The surface covered here is a groove on a small protease-like domain, the Peptidase A2 domain-containing protein from Brassica oleracea var. oleracea. Its floor is greasy, built from strand residues, while its rim is made of polar loops and carries both acidic and basic groups. The binder is an 82-residue minibinder of three helices. All structures here are computed models, and whether a change strengthened, weakened or preserved binding was also judged by computation, not experiment.

Target sequence: MPHNDCLLVEIGISNCEVTKVLVDTGNSVDLIFKNTLEKMQISLIDMKPSTRSLTGFNGSSETVLGTICLRVHAQGVTKTIKFSVVGVRAPYNAILGTLWIHAMKAISSTYHQCVMFPGNDSRVTTLR
Starting binder sequence: SHEEERILKRLESLLDEAEELMEDGDLDDAEDVLIKITLTFHYAQELVAKGGMSSDFIRELRKLRRRRRRVNREFERRRRNQ

Structure prediction before any mutation:
């Protein structure tokens, strides 16, 4: 079994508590799935559409629909995160990477399965 | 298996493409390829979690995970410098 280099967490996004959010330190682009936005009843009118088209092999291409900025809340700390919106289906609602981790001034431990960052009182808090 | 080989070849091809785009300075296009890499990696990891993937596949996937980390780190460095 490979080492986990990612974690599943529950965090606040916009007005929702969102489960099955994957935190992946090998990921440079924060992603949210279109299905997730629909379940959250977030209008896609606020999305900045992508003009980049995917040219490649039929049937295996992934589509980036655009970007959207949403507030992400964890342990009382809130950061505005630019998400790339993807149209494929996945067993998770969003994938957070280095942009969110850096915004939080966080570190992650795949061994301890947690994310640690300074809370509002400047003391380290832990998200599991 | 044929599916294992297809997944590994796809990841290698995407990683090669990301590196080429970064070398050419095409960071917007590289970003799109990095998204594809992330989605393909998590698809592969879900298959490993279900069981039924060979030990050879798991070993090769681990090598590609290390390469992916290096490619993402280089992308982030180049993005900061633009």
């Amino acid at each position: 079994m490979p080492h986990n280099d990612c974690l599943l967490v529950e965090i606040g996004i916009s007005n929702c508590e969102v489960t099955k959010v994957l935190v992946d330190t090998g990921n440079s682009v924060d992603l949210i799935f279109k299905n997730t936005l629909e379940k959250m009843q977030i209008s896609l009118i606020d999305m900045k559409p992508s003009t980049r088209s995917l040219t490649g092999f039929n049937g295996s291409s992934e589509t980036v629909l655009g970007t959207i900025c949403l507030r992400v809340h964890a342990q009382g700390v809130t950061k505005t995160i630019k998400f790339s919106v993807v149209g494929v289906r996945a067993p998770y609602n969003a994938i957070l990477g280095t942009l969110w981790i850096h915004a939080m001034k966080a570190i992650s431990s795949t061994y301890h399965q947690c994310v640690m960052f300074p809370g509002n009182d400047s003391r380290v808090t832990t998200l599991r | 298996s044929h599916e294992e080989e297809r997944i590994l070849k796809r990841l290698e091809s995407l990683l090669d493409e990301a590196e080429e785009l970064m070398e050419d300075g095409d960071l917007d296009d590289a970003e799109d390829v990095l998204i594809k890499i992330t989605l393909t990696f998590h698809y592969a990891q879900e298959l490993v979690a279900k069981g039924g993937m060979s030990s050879d596949f798991i070993r090769e996937l681990r090598k590609l995970r290390r390469r992916r980390r290096r490619v993402n780190r280089e992308f982030e460095r180049r993005r900061r410098n633009q």

The target's Asp24, Thr25 and Gly26 form the Asp-Thr-Gly motif typical of this protease family. In the starting model, binder helix 2 lies over the greasy floor: Ile35 meets Val29, Leu31 and Val64, and Leu39 meets Phe33 and Val88. Binder helix 3 follows the polar rim, where Arg68 pairs with Asp24 and Glu76 hydrogen-bonds to Ser28 and Thr98. This design was the first current lead.

Round 1 combined Thr38Ala, Tyr43Phe and Val48Ala, all on helix 2. Thr38 had hydrogen-bonded to target Asn27 and packed against Ile95; the other two had no steady contact. Predicted binding was much weaker, and the lead stayed. Ala38 only grazed Asn27 and Leu31, probably because its small side chain fills less space.

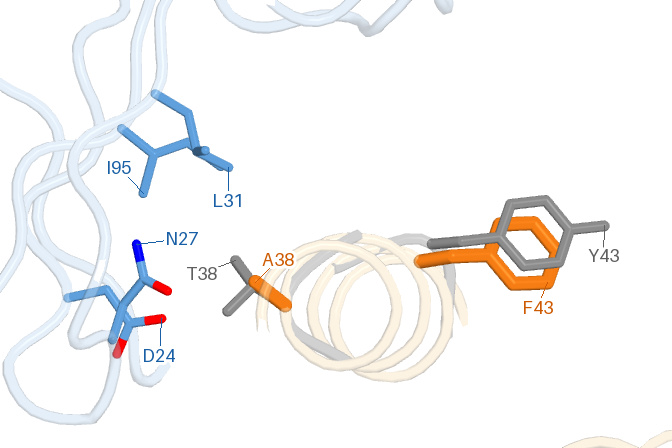
Binder changes Thr38Ala and Tyr43Phe near target Asp24, Asn27, Leu31 and Ile95, with old side chains gray, new ones orange and target residues blue. The close-ups each come from a single predicted structure, whose polar contacts are dashed; the text counts only contacts that most of the models share.

Round 2 made Ile35Val on helix 2, with Arg62Leu and Arg65Asn on helix 3. Ile35 had packed on Val29, Leu31 and Val64, Arg65 had formed a salt bridge with Asp5, and Arg62 had touched nothing steadily. The result was a predicted binder about as good as the lead, which was kept. Val35 held all three contacts, Leu62 reached Met1 and Pro2, and Asn65 kept a hydrogen bond to Asp5. Gains and losses may simply have balanced.

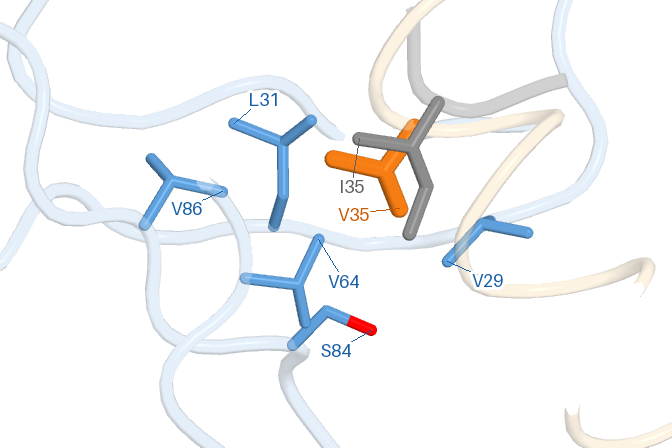
Binder change Ile35Val beside target Val29, Leu31, Val64, Ser84 and Val86.

Round 3 paired Thr38Ser with Asn72Ser. On helix 3, Asn72 had packed on Ser28 and hydrogen-bonded with both Gly26 and Ser28. The pair was expected to hurt binding, so neither change was carried forward. Ser38 kept the bond to Asn27 but lost Ile95, while Ser72 kept its hydrogen bonds and lost its packing. Less side-chain bulk is a plausible cause, though the two changes cannot be separated.

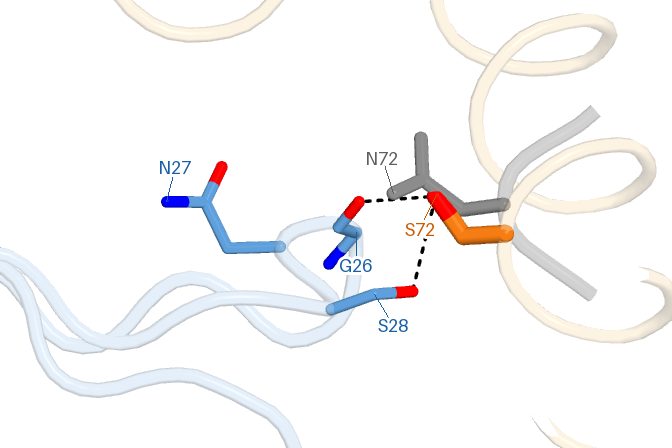
Binder change Asn72Ser beside target Gly26, Asn27 and Ser28.

Round 4 tried Glu46Asp, at a helix 2 position packed on Pro91, and Glu76Val, which replaced the helix 3 residue hydrogen-bonded to Ser28 and Thr98. This was a poorer predicted binder than the current lead. Asp46 gained a hydrogen bond to Tyr92, but Val76 merely brushed Ser28 and Thr98. A nonpolar side chain cannot replace Glu76's hydrogen bonds, which may account for the loss.

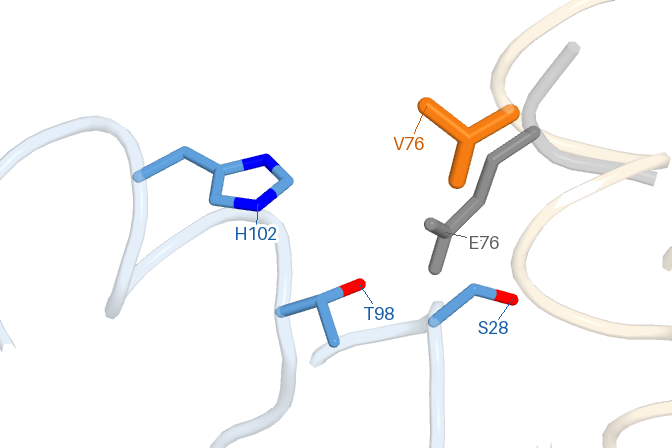
Binder change Glu76Val beside target Ser28, Thr98 and His102.

Round 5 joined Lys36Ile on helix 2, where Lys36 had no steady contact, to Arg68Trp on helix 3, where Arg68 had paired with Asp24 and hydrogen-bonded to the backbone of Gly26. Predicted binding was weaker, and the lead stood. Ile36 packed on Leu54, Gly56 and Thr63, and Trp68 on Gly26 and Asn27. Those added contacts perhaps did not repay the lost charge pairing with Asp24.

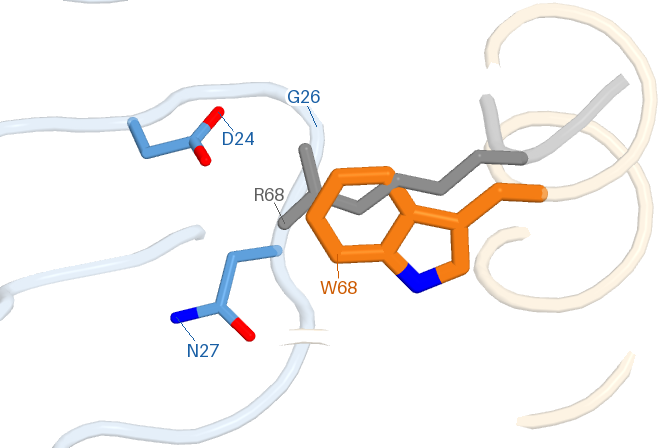
Binder change Arg68Trp beside target Asp24, Gly26 and Asn27.

Round 6 put Leu39Lys and His42Met together in the middle of helix 2. Leu39 had packed on Phe33 and Val88; His42 had packed on Leu22 and Tyr92 and hydrogen-bonded to Asp24. The changes were expected to hurt badly and were dropped. The complex could no longer be modelled reliably, so no new contacts can be read. A charged lysine facing a greasy patch is one likely problem.

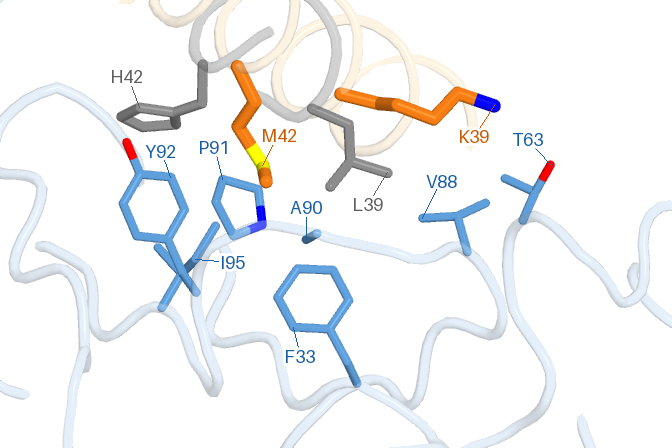
Binder changes Leu39Lys and His42Met near target Phe33, Thr63, Val88, Ala90, Pro91, Tyr92 and Ile95.

Round 7 combined Thr38Val with Arg69Thr and Asn72Ser on helix 3. Thr38 and Asn72 had the contacts already described, and Arg69 had none that was steady. Predicted binding was essentially unchanged, so the lead was retained. Val38 lost the hydrogen bond but packed on Asn27, Thr69 grazed Asp5 and Gly26, and Ser72 kept bonds with Gly26 and Ser28. Valine is close to threonine in size, which may be why it was tolerated.

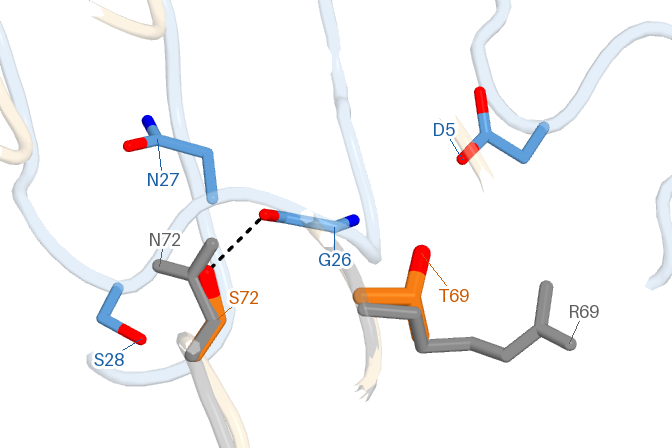
Binder changes Arg69Thr and Asn72Ser near target Asp5, Gly26, Asn27 and Ser28.

Round 8 made Arg62Phe and Arg68Lys, both on helix 3. Arg62 had no steady contact, while Arg68 held Asp24 and Gly26. The new version was a poorer predicted binder, and the lead did not change. Phe62 packed on His3. Lys68 kept the salt bridge and the bond to Gly26's backbone, and added one to Asn27, but no longer packed on Gly26. The contacts explain this result only weakly.

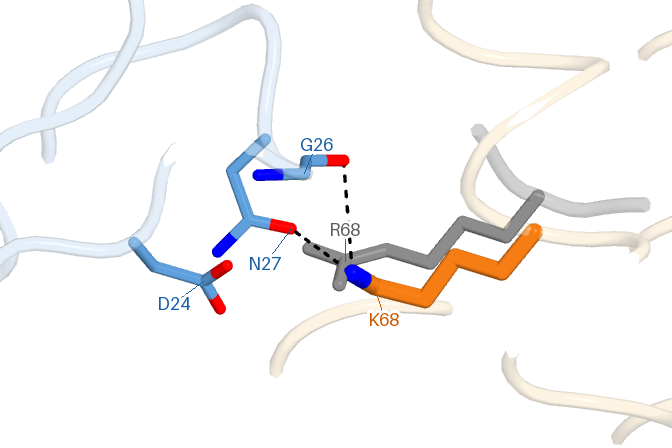
Binder change Arg68Lys beside target Asp24, Gly26 and Asn27.

Round 9 paired His42Met with Glu76Tyr, replacing the residues that had bonded to Asp24 and to Ser28 and Thr98. Predicted binding fell sharply, and both changes were discarded. Met42 packed on Phe33, Ala90 and Tyr92, Tyr76 moved to Leu99 and His102, and the whole binder shifted. Methionine cannot supply the hydrogen bond to Asp24, a probable part of the cost.

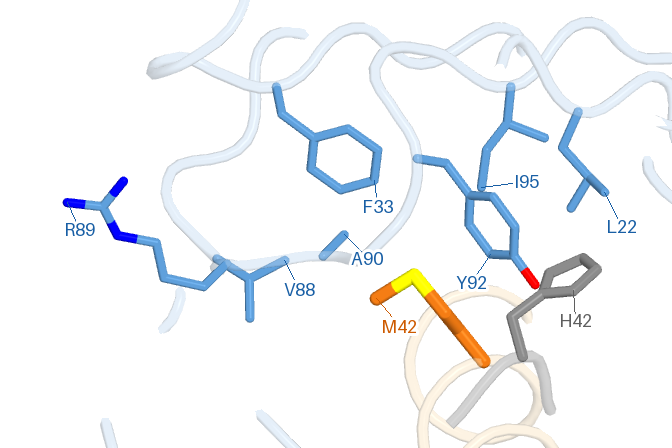
Binder change His42Met beside target Leu22, Phe33, Val88, Arg89, Ala90, Tyr92 and Ile95.

Round 10 brought Lys36Arg, Arg62Ala and Arg68Lys. Neither Lys36 nor Arg62 had a steady contact; Arg68 again gave up its place at Asp24 and Gly26. The trio was expected to hurt, leaving the lead in place. Arg36 packed on Thr63, Ala62 touched nothing, and Lys68 kept its polar contacts but not its packing on Gly26. The smaller reach of Lys68 may matter, but the round does not isolate it.

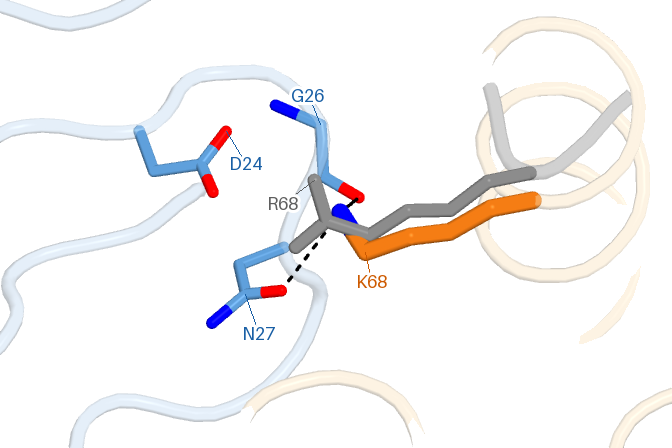
Binder change Arg68Lys, here made with Lys36Arg and Arg62Ala, beside target Asp24, Gly26 and Asn27.

Round 11 changed three helix 3 residues: Arg65Glu, at the salt bridge to Asp5; Phe75His, at a contact with Ser28; and Glu76Phe, at the bonds to Ser28 and Thr98. It gave weaker predicted binding and was not adopted. His75 scarcely met Ser28, Phe76 packed on Thr98 and His102, and the binder shifted. Glu65 now sat near Asp5, where like charges would be expected to repel.

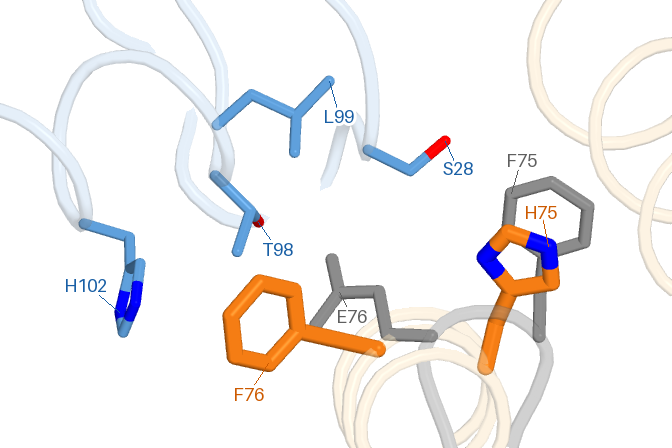
Binder changes Phe75His and Glu76Phe near target Ser28, Thr98, Leu99 and His102.

Round 12 joined Arg10Glu on helix 1, Thr40Val on helix 2 and Asn72Ser on helix 3. Arg10 and Thr40 had no steady contact, and Asn72 had its bonds to Gly26 and Ser28. Predicted binding was stronger, so all three changes were carried forward in a new current lead. Val40 packed on Phe57, Glu10 touched nothing steadily, and Ser72 kept bonds with Gly26 and Ser28. The new greasy contact at Phe57 may have helped, but credit belongs to the set.

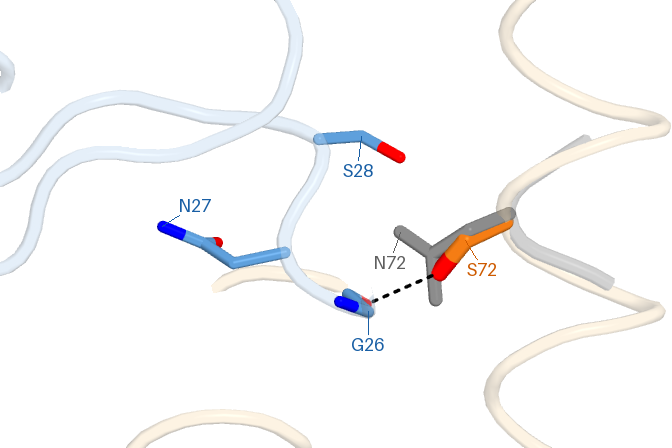
Binder change Asn72Ser, here made with Arg10Glu and Thr40Val, beside target Gly26, Asn27 and Ser28.

Round 13 applied Asp29Glu, Glu46His and Arg68Glu to this new lead. Asp29 had grazed Arg52, Glu46 had packed on Pro91 and Tyr92 and hydrogen-bonded to Tyr92, and Arg68 had held Asp24 and Gly26. The result was a far poorer predicted binder, and the lead remained. Glu29 packed on Arg52, but His46 hardly met Pro91 and Glu68 turned to Asn27. Reversing the charge opposite Asp24 is a likely contributor.

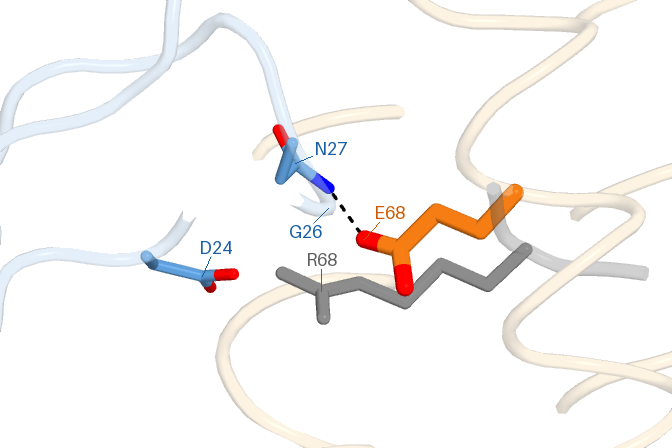
Binder change Arg68Glu beside target Asp24, Gly26 and Asn27.

Round 14 made Lys36Tyr, Leu39Val and Ser72Phe. In this lead Lys36 packed on Leu54 and Thr55 and bonded to Thr55's backbone, Leu39 packed on Phe33, Val86 and Val88, and Ser72 bonded with Gly26 and Ser28. The changes were expected to hurt severely, and none was kept. Tyr36 met only Thr63, Val39 lost Phe33, and Phe72 packed on the loop without hydrogen bonds. The smaller Val39 probably fills the greasy patch less well.

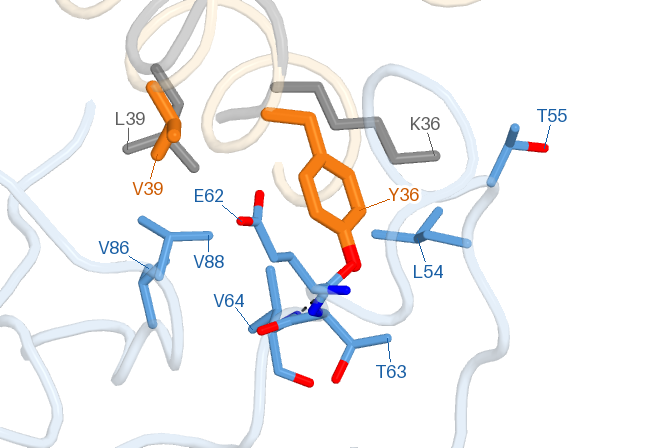
Binder changes Lys36Tyr and Leu39Val near target Leu54, Thr55, Glu62, Thr63, Val64, Val86 and Val88.

Round 15 combined Arg6Phe on helix 1, where Arg6 had only grazed Phe57, with Lys36Asn on helix 2. Predicted binding was weaker, and the lead held. Phe6 made no steady contact. Asn36 kept Leu54 and the bond to Thr55's backbone but stopped packing on Thr55, perhaps because it is shorter than lysine.

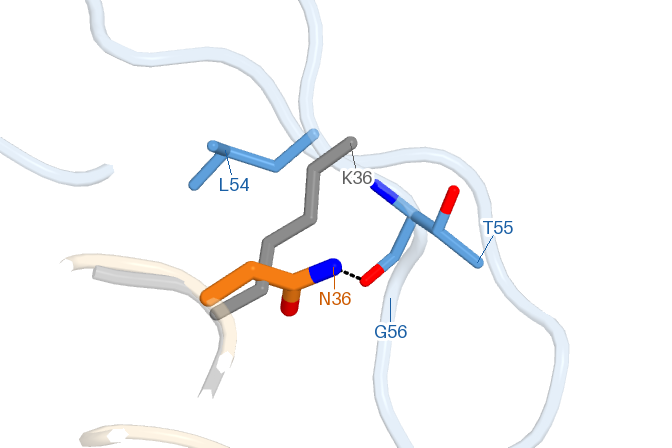
Binder change Lys36Asn beside target Leu54, Thr55 and Gly56.

Round 16 placed two methionines on helix 2, Asp32Met and Gln45Met. Asp32 had formed a salt bridge with Arg52 and packed on it and Leu54; Gln45 had just grazed Asn4. This was a better predicted binder, and both changes entered a new current lead. Met32 gave up the salt bridge but added Val64 to its packing, and Met45 packed on Pro2 and His3. Greasy side chains plausibly suit these neighbors, though the two effects are not separable.

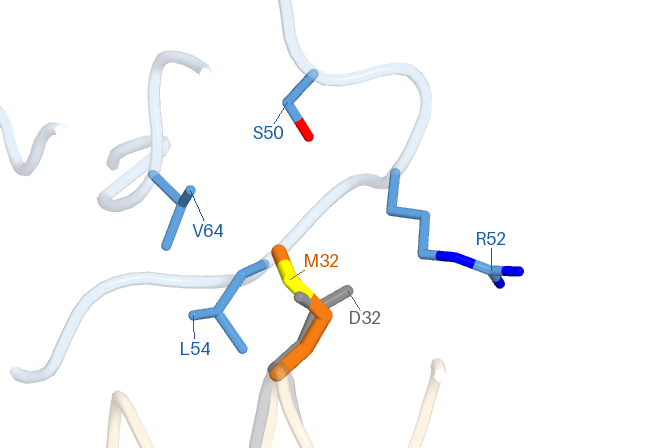
Binder change Asp32Met beside target Ser50, Arg52, Leu54 and Val64.

Round 17 restored the earlier aspartate through Met32Asp and added Thr38Ser and Glu46Arg. Met32 had packed on Arg52, Leu54 and Val64, Thr38 had met Asn27 and Ile95, and Glu46 had met Pro91 and Tyr92. Predicted binding was much weaker, and the lead was unchanged. Asp32 regained its salt bridge with Arg52 but lost Val64, Ser38 lost Ile95, and Arg46 lost Tyr92. Lost greasy packing at 32 may be one cause among three.

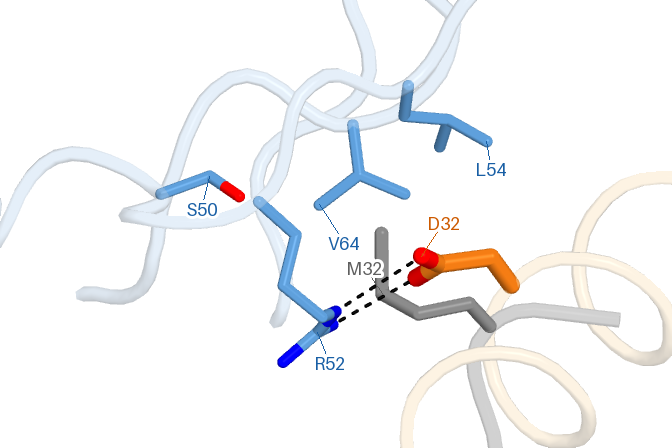
Binder change Met32Asp beside target Ser50, Arg52, Leu54 and Val64.

Round 18 tried Lys36Ile on helix 2, with Ile58Phe and Glu76Lys on helix 3. Lys36 had packed on Leu54 and bonded to Thr55's backbone, Ile58 had grazed Met1, and Glu76 had bonded to Ser28 and Thr98. The trio was expected to do serious harm and was rejected. Ile36 kept only Leu54, Phe58 touched nothing steadily, and Lys76 grazed Thr98, Leu99 and His102. Both Lys36 and Glu76 had lost their hydrogen bonds, a reasonable partial explanation.

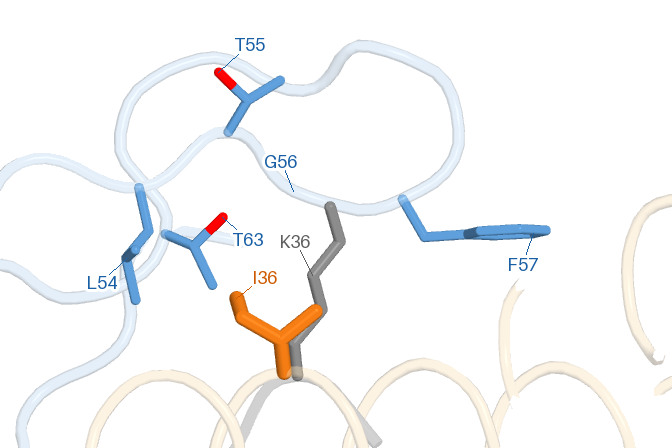
Binder change Lys36Ile beside target Leu54, Thr55, Gly56, Phe57 and Thr63.

Round 19 made Leu39Met, Met45Ser and Glu76Gln. Leu39 had packed on Phe33 and Val88, Met45 on Pro2 and His3, and Glu76 had bonded to Ser28 and Thr98. The outcome was a far poorer predicted binder, so the lead survived. Met39 kept both contacts, Ser45 lost its own, and Gln76 bonded to Ser28's backbone but not to Thr98. Small, polar Ser45 probably could not replace methionine's greasy packing.

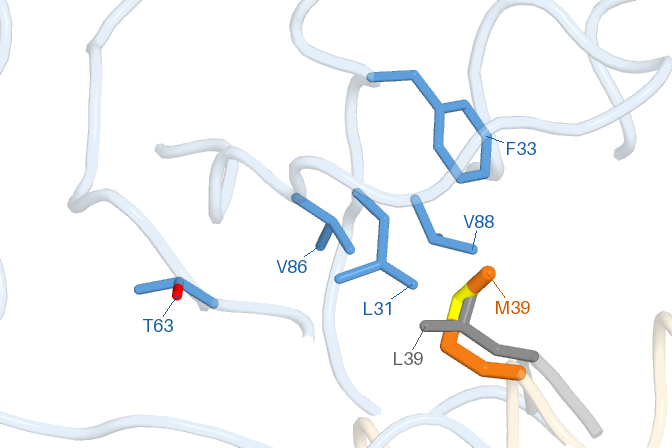
Binder change Leu39Met beside target Leu31, Phe33, Thr63, Val86 and Val88.

The best design overall was therefore the lead from round 16, predicted to bind better than the start. It carries Arg10Glu, Asp32Met, Thr40Val, Gln45Met and Asn72Ser.

Best binder sequence: SHEEERILKELESLLDEAEELMEDGDLDDAEMVLIKITLVFHYAMELVAKGGMSSDFIRELRKLRRRRRRVSREFERRRRNQ

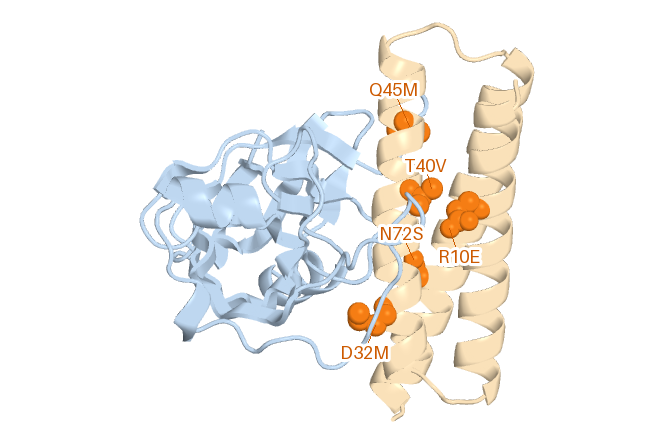
The whole complex, with the target pale blue, the binder pale orange and the side chains that differ from the start shown as orange spheres.

Because every round mixed changes, these lessons are what the predictions favor, not isolated effects. Along helix 2, the target's greasy floor seems to want leucine at 39: lysine, valine and methionine all appeared in much weaker designs. Isoleucine at 35 fits, and valine there was tolerated. Methionine at 32 and 45 and valine at 40 came in with the improvements, adding packing on Val64, Pro2 and Phe57. Position 38 favors threonine or the similarly sized valine over serine or alanine.

The polar rim wants matched partners. Histidine at 42 and arginine at 68 both serve Asp24; methionine at 42 and lysine, tryptophan or glutamate at 68 appeared only in weaker designs. Glutamate at 76 looks valuable for Ser28 and Thr98, since all five replacements came with losses. Lysine at 36 and glutamate at 46 also outlasted every alternative, while serine at 72 suffices beside Gly26 and Ser28. The changes to avoid are charge in the greasy floor, negative charge facing Asp5 or Asp24, and greasy or aromatic side chains where hydrogen bonds hold the rim.